The surface this nanobody covers on its target, thermostable carboxypeptidase 1 from Gammaproteobacteria, is mostly helical. Small alanines lie among glutamines, histidines and arginines, with a short loop at one edge. All structures and binding effects here are computed predictions, and they may be mistaken.

Target sequence: MSNKSHYQQLTRTFQRLSRFSHLSAIASWDMFTMMPPGGSTARGEALAELNVLEHQLLTDPKVAQWIAAAGQEDLNDVEQANLREMARRHHQAALLPESLVEAKSLAGSRCEHAWRSQRPANDWQGFAQNLKEVVKYSREEAKLRAEAKGCSPYDALLDIFEPDMTSAQLDVLFADVKTWLPDLLNRAVSKQSHQPLIAPVGPFPTALQRELGLETMSQLGFDFNVGRLDISAHPFCGGVPEDVRITTRYDENELLSALFGVIHETGARPL

Starting nanobody: DVQLQASGGGSVQAGGSLRLSCVASQNLNGFYILGWYRQVPGSQRERVALIYAEATAYAGSVEGRFTISRDNAKNSIYLQMNNLKPEDSAVYYCRAYSNRDYWGQGTQVTVSS

Predicted complex (target, then binder):
């Protein structure tokens, strides 16, 4: 038997989770950008199934057993750090029942789907109803996490705002929210003041931004034999290590946004 | 700040038993990993037993003889040590881990042949 056999089982499981998470991220991105309105219900149900599958894989009782057993294996410092992160992710997932994971995913999809028609129709009351359901499940999650940590729900909510837990999926979701939420708040919330629009400060031609991005990727050691840079409405990094798909969005008025996106996505591969 | 208070050590003849206790200053559910380690002077601290969720694991040298457990109502971690051997003599430390490690002050176990 390998001296690290349980650690290796964990590595395989987390590799599978990473692959499913990439598919989930692409399907979520498509829902915000390219998906026709008539596909929304089916997409929402498919994403809920994938989220539940990821939760089931991560919370399989064997994962806890492997984490405990790997803690007694002769791991180097990097492997020990990986094991601590695997334990953290497993613990966070195990706090939530599968039914809550499903309900929250479906509520989010319904809210997003309905908003596509509600926004042009100024149906703020309909949006508020769907948003209430999303908030309901988010509060239930916060309560479960607070109970597990022995802290108040307020302290648990502060912990939820940790940026690393909210990575690619939240970036995609909140990028869409940023396009409409300030206007909604100005109209619906009596305490909220106006949010100014940012005027362009100078054109930065997109062709030059692309060349800068490609050069930066090259200097960071990106291998264009196994990856490529494309334009998308919302930046993401997809694919597998042998077929890396990095996308970015150029804005002639924001030089650094596309560049930082490329740096972030290129840098996420190595440590 | 989390404090862990270890107790239950002592002297015992080979083949005897001891039960170590570790009381935490807060709820055990806030920790991912709970465990017991031991150290002989001049050596590195050795992993003895741990709990993660409902799963337990043991060093091969103590498996079948030692049992780790927890009592959440008492915020306590236990190590039941049976069939003790002279090579089990060490200072035993409890551990609780969440975002950082917390260690007990240690309790001495001495097994005479």
């Amino acid at each position: 038997m390998s001296n690290k056999s349980h650690y290796q089982q964990l590595t395989r499981t987390f590799q599978r989770l990473s692959r499913f998470s990439h598919l989930s991220a692409i399907a979520s991105w498509d829902m915000f950008t390219m998906m026709p309105p008539g596909g929304s219900t089916a997409r929402g149900e498919a994403l809920a199934e994938l989220n539940v599958l990821e939760h089931q894989l991560l919370t399989d009782p064997k994962v806890a057993q492997w984490i405990a057993a790997a803690g007694q294996e002769d791991l180097n410092d990097v492997e020990q750090a990986n094991l601590r992160e695997m334990a953290r992710r497993h613990h966070q997932a195990a706090l939530l029942p599968e039914s809550l994971v499903e309900a929250k995913s479906l509520a989010g999809s319904r809210c997003e789907h309905a908003w596509r028609s509600q926004r042009p129709a100024n149906d703020w009351q309909g949006f508020a109803q769907n948003l209430k359901e999303v908030v309901k499940y988010s509060r239930e999650e916060a309560k479960l996490r607070a109970e597990a940590k022995g802290c108040s729900p307020y302290d648990a909510l502060l912990d939820i705002f940790e940026p690393d837990m909210t990575s690619a999926q939240l970036d995609v979701l909140f990028a869409d929210v940023k396009t409409w939420l300030p206007d909604l708040l100005n109209r619906a919330v009596s305490k909220q003041s106006h949010q100014p629009l940012i005027a362009p400060v100078g054109p930065f031609p997109t062709a030059l931004q692309r060349e800068l991005g490609l050069e930066t990727m090259s200097q960071l050691g990106f291998d264009f034999n196994v990856g490529r840079l494309d334009i998308s409405a919302h930046p993401f990094c997809g694919g597998v290590p042998e077929d890396v798909r990095i996308t970015t969005r150029y804005d002639e008025n924001e030089l650094l946004s596309a560049l930082f996106g490329v740096i972030h996505e290129t840098g996420a591969r190595p440590l | 700040d989390v404090q862990l208070q270890a107790s239950g050590g002592g002297s015992v003849q080979a083949g005897g038993s001891l039960r170590l206790s570790c009381v935490a200053s807060q709820n055990l559910n806030g920790f991912y990993i709970l465990g017991w380690y031991r150290q002989v002077p001049g050596s590195q601290r050795e992993r003895v037993a741990l709990i993660y969720a409902e799963a337990t694991a043991y060093a091969g040298s103590v498996e079948g003889r030692f049992t780790i457990s927890r009592d959440n109502a008492k915020n306590s971690i236990y190590l039941q040590m049976n069939n003790l051997k002279p090579e089990d003599s060490a200072v035993y430390y409890c551990r609780a881990y969440s975002n950082r490690d917390y260690w007990g002050q240690g309790t001495q176990v001495t097994v005479s042949s």

Numbering runs sequentially along each chain, without an antibody scheme. At the start, the binder's CDR2 lies over the target from A64 to Q72, and its Y52 also reaches target A87, H90 and H91. Binder Y32 in CDR1 rests on target R88 and H91, and binder Y97 in CDR3 on target R84. Each round is compared with the template, the best design so far.

Round 1, Y52->L + T56->L + A59->N in CDR2, scores below the template. The variant has no reliable pose. Binder positions 56 and 59 only graze the target, whereas Y52 sits against target A64, I67, A68, A87 and H90 and hydrogen-bonds there. Leucine cannot make those side-chain bonds, a plausible cost, though the three substitutions are not separated.

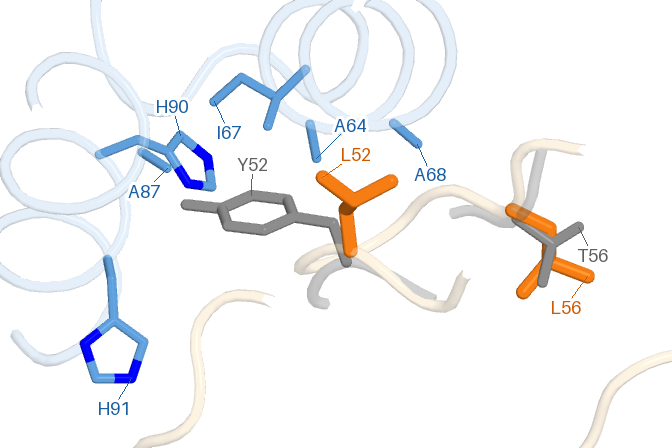
Y52->L and T56->L laid onto the template's pose near target I67, A87, H90 and H91, with old side chains gray, new ones orange and target residues blue. Only one of the repeated predictions is pictured each time, with dashes for its possible hydrogen bonds; the text goes by what most predictions agree on, which may be fewer bonds.

In round 2, S98->G in CDR3 makes predicted binding much stronger. The serine has no steady contact, while the glycine hydrogen-bonds through its backbone to target R84, perhaps because it lets the loop bend more freely. Binder F31 replaces Y32 against target R88 and H91, binder I33 meets target I67, and binder L50 leaves target A68. This variant becomes the template.

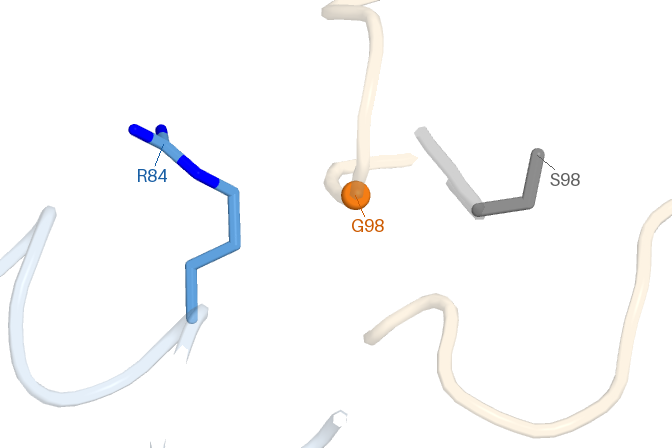
S98->G beside target R84.

Round 3 combines N29->G + G30->N in CDR1 with Y52->H in CDR2 and is computed to be favorable. Binder positions 29 and 30 previously offer little contact. Now the G29 backbone hydrogen-bonds to target H91 and the backbone of A148, while N30 lies against target K149 and bonds to its backbone. Binder N27 also reaches K149, and Y32 takes over from F31 at target R88.

The smaller binder H52 keeps the hydrogen bond to target H90 and most of the tyrosine's packing, but gives up contact with A68 and the bond to the A87 backbone. The newly anchored CDR1 may explain the gain, although no substitution is isolated. All three carry forward.

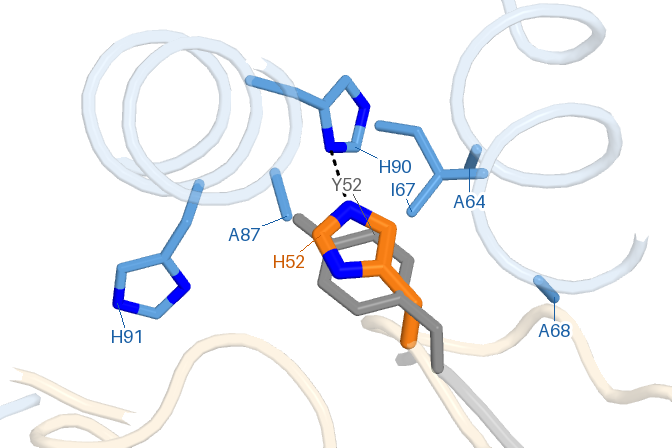
Y52->H among target A64, I67, A68, A87, H90 and H91.

G29->L, in round 4, is predicted to weaken binding sharply, and no dependable pose emerges. The binder's glycine brings its backbone close to target H91 and A148. A leucine probably crowds that approach or disfavors the backbone shape it needs.

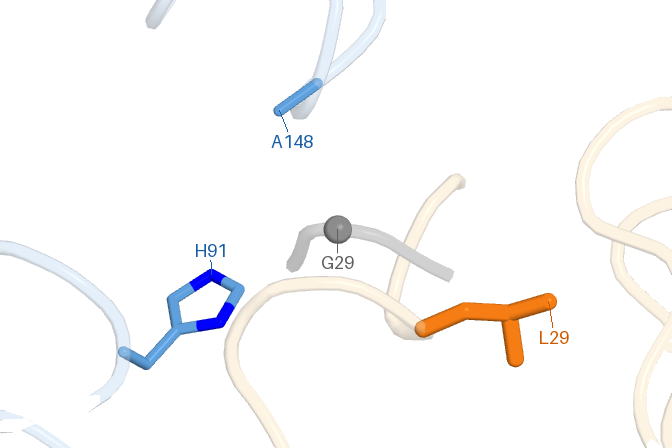
G29->L laid onto the template's pose by target H91 and A148.

Round 5 tries Y58->W in CDR2, which scores below the template. Either ring only brushes target Q72, and binder L50 regains contact with target A68. These contacts do not explain the decline.

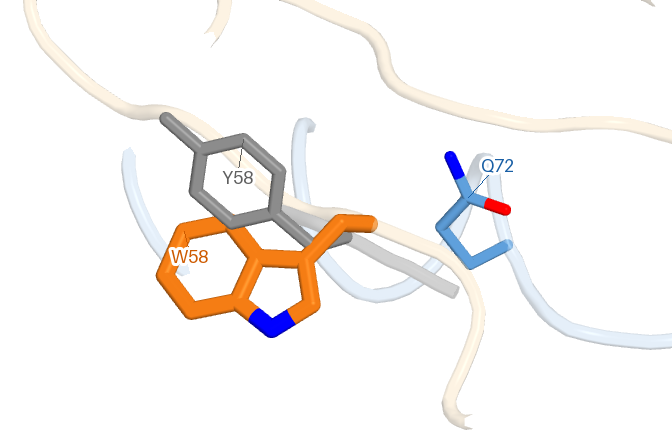
Y58->W near target Q72.

With N30->L + H52->Y + D101->E in round 6, predicted binding is much weaker. Binder Y52 recovers its broader contacts, including bonds to the target's A87 and H91 backbone, and position 101 in CDR3 loses only a faint touch on target R84. CDR1, however, comes loose: L30 and N27 leave target K149, and G29 loses its hydrogen bonds. That release is the likeliest cost, and the richer contacts at 52 do not offset it.

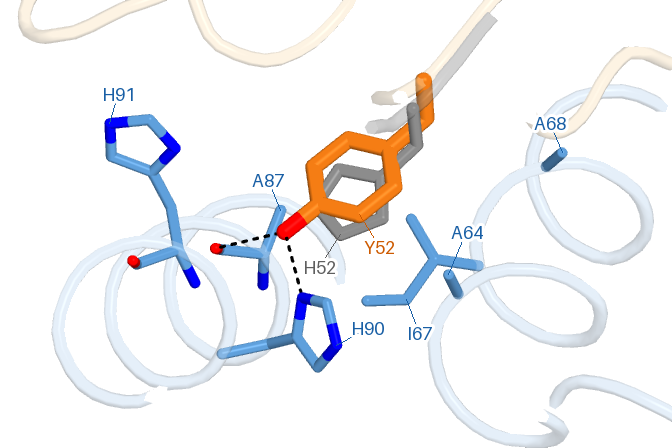
H52->Y among target A64, I67, A68, A87, H90 and H91.

Round 7, L50->I + A57->L + R95->N, is computed to be highly unfavorable and leaves the pose uncertain. In the template's CDR2, L50 fits against target G71 and Q72, and A57 against target A68, where different branching or extra bulk may not fit. Removing CDR3's R95 takes a positive charge away from target R84, which might be expected to help, but its own effect is unknown.

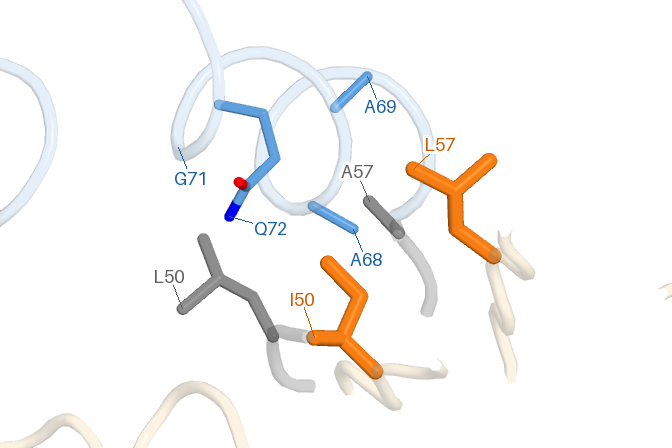
A57->L and L50->I by target A68, A69, G71 and Q72.

Round 8 brings A53->E + Y97->W, and the pair is predicted to strengthen binding. In CDR2, the alanine hardly reaches target H90, whereas the glutamate lies against target H91 and hydrogen-bonds to it. In CDR3, the larger tryptophan ring keeps the contact with target R84 and extends to Q80. Either could supply the gain, despite the binder's framework R47 losing its bond to the target E73 backbone. Both enter the template.

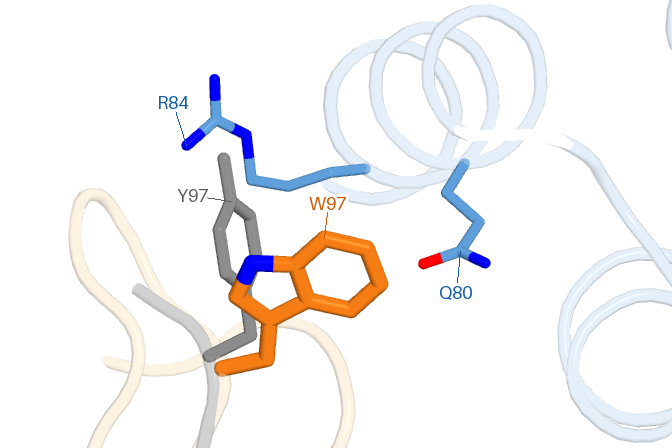
Y97->W against target Q80 and R84.

The CDR2 substitutions of round 9, L50->Y + E53->T + Y58->L, score below the template. Binder Y50 bonds to the target G71 backbone but leaves Q72, and binder R47 loses its bond to the Q72 backbone. T53 appears too short to keep the glutamate's hold on target H91, while position 58 stays marginal. The losses at Q72 and H91 could each contribute.

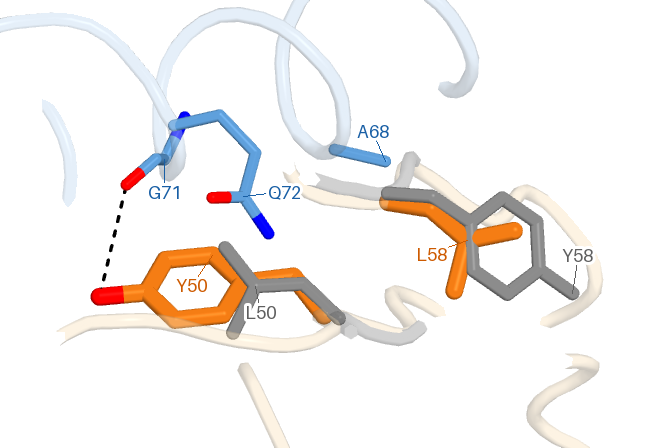
L50->Y and Y58->L near target A68, G71 and Q72.

For L50->Y + E53->W in round 10, predicted binding is weaker. Binder W53 spreads over target H90, H91, A94 and L95 but lacks the hydrogen bond to H91. Y50 again leaves target Q72, although the binder's A59 backbone now bonds there, and binder G29 loses its link to target A148. The added packing apparently fails to repay these losses.

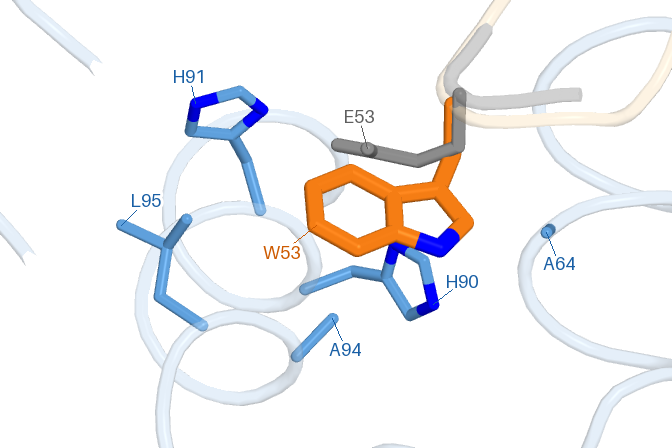
E53->W by target A64, H90, H91, A94 and L95.

Round 11, N30->L + A55->S, scores far below the template, with no well-defined pose. Leucine removes the amide suited to bonding with the target K149 backbone. Serine adds a hydroxyl where the binder's CDR2 methyl group rests on target A64 and Q65. This pair alone cannot show which matters.

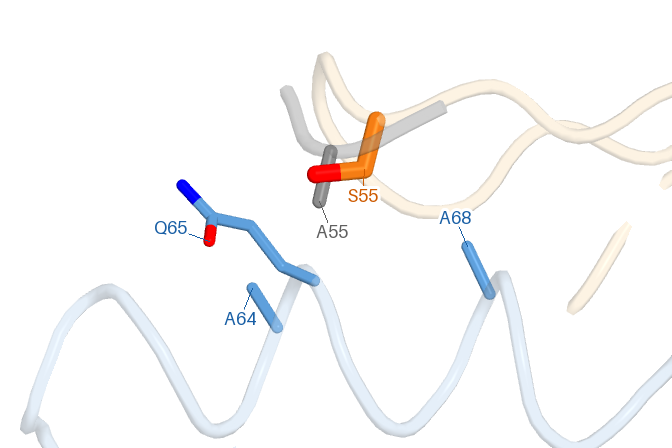
A55->S near target A64, Q65 and A68.

N30->L by itself, in round 12, is predicted to weaken binding greatly, again without a settled pose. It could therefore account for the declines in rounds 6 and 11, leaving their other substitutions unjudged. Leucine is close to asparagine in size, so the binder probably depends on the polar amide at target K149.

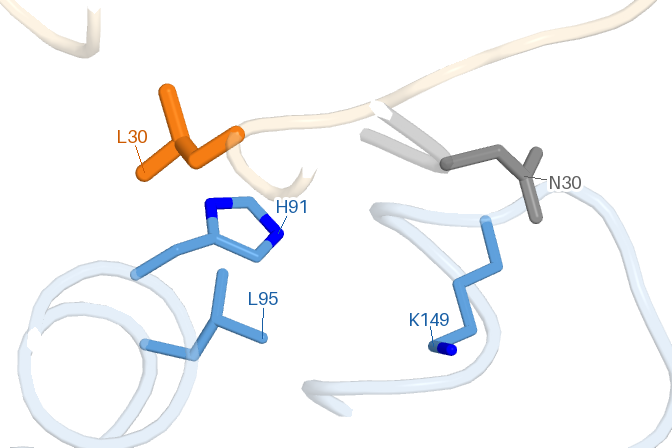
N30->L laid onto the template's pose near target H91, L95 and K149.

In round 13, Y58->L scores about level with the template, which stays as it is. Binder position 58 skims target Q72 with either side chain. This suggests that round 9's decline comes from position 50, position 53 or both.

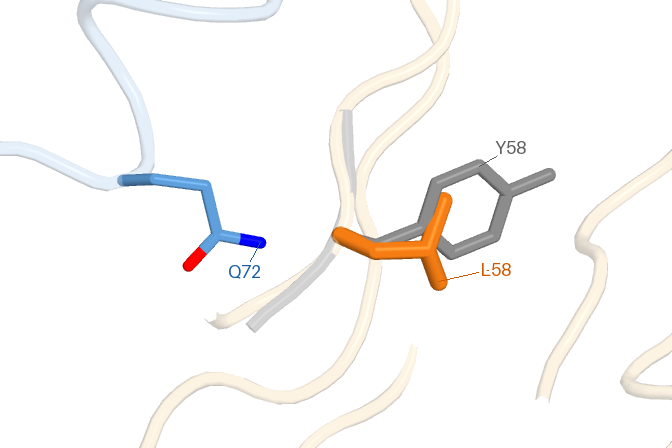
Y58->L near target Q72.

Y58->N in round 14 leaves predicted binding essentially unchanged and is not carried forward. Contact with target Q72 remains minimal. The binder seems to need neither a ring nor a hydrophobic group here, and only the bulkiest replacement tried, tryptophan, fares worse alone.

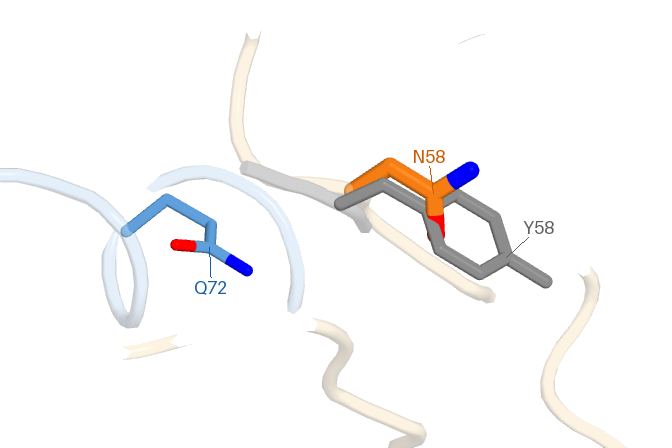
Y58->N near target Q72.

Round 15 makes Y32->V in CDR1 and is computed to be unfavorable. Valine still touches target A87 and R88 but no longer reaches H91. Binder G29 and N30 also lose their hydrogen bonds to target H91, A148 and K149, suggesting that the tyrosine ring helps position the whole loop.

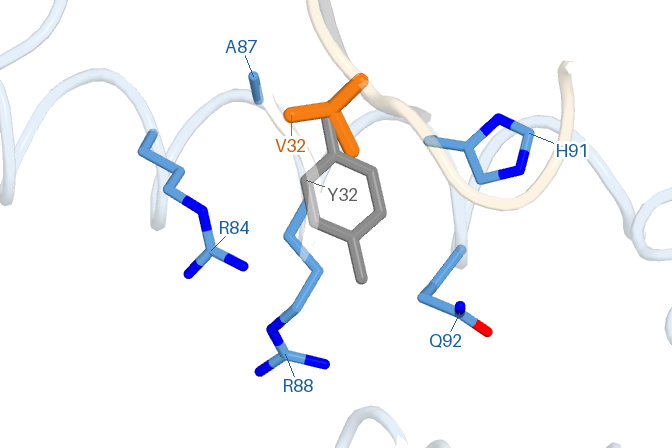
Y32->V by target R84, A87, R88, H91 and Q92.

The best design overall is the round 8 template, carrying N29->G + G30->N + Y52->H + A53->E + Y97->W + S98->G. It scores far above the starting nanobody, and its interface is predicted with confidence.

Final sequence: DVQLQASGGGSVQAGGSLRLSCVASQNLGNFYILGWYRQVPGSQRERVALIHEEATAYAGSVEGRFTISRDNAKNSIYLQMNNLKPEDSAVYYCRAWGNRDYWGQGTQVTVSS

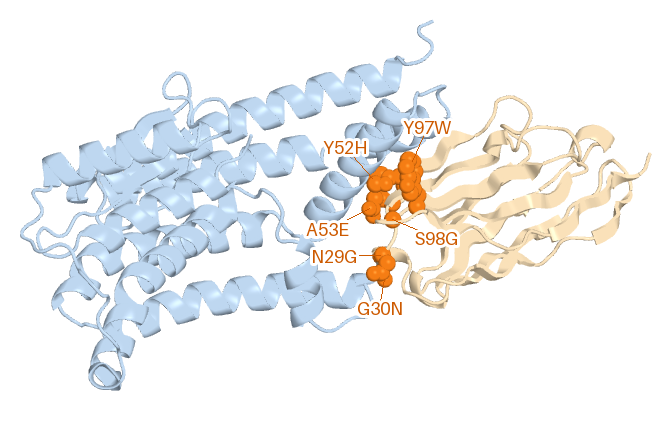
The whole final complex, with the target pale blue, the binder pale orange and side chains that differ from the start as orange spheres.

On this target, the predictions favor a binder that hydrogen-bonds to exposed backbone while laying rings across the helices. The clearest evidence comes from single substitutions. In CDR1, these favor glycine at 29 for a close approach to target H91 and A148, asparagine at 30 for the K149 backbone, and tyrosine at 32 across A87, R88 and H91. In CDR3, they favor glycine at 98 near target R84.

Combined substitutions give less certain support to a hydrogen-bonding ring at binder 52 against target H90, glutamate at 53 for H91, and tryptophan at 97 over Q80 and R84. They also argue for keeping binder L50 and the small A57 against the target stretch from A68 to Q72. Binder position 58 accepts leucine or asparagine without gain. The predictions disfavor leucine at binder 29 or 30, valine at 32 and tryptophan at 58, and they caution against buying extra packing at the cost of CDR1's hydrogen bonds.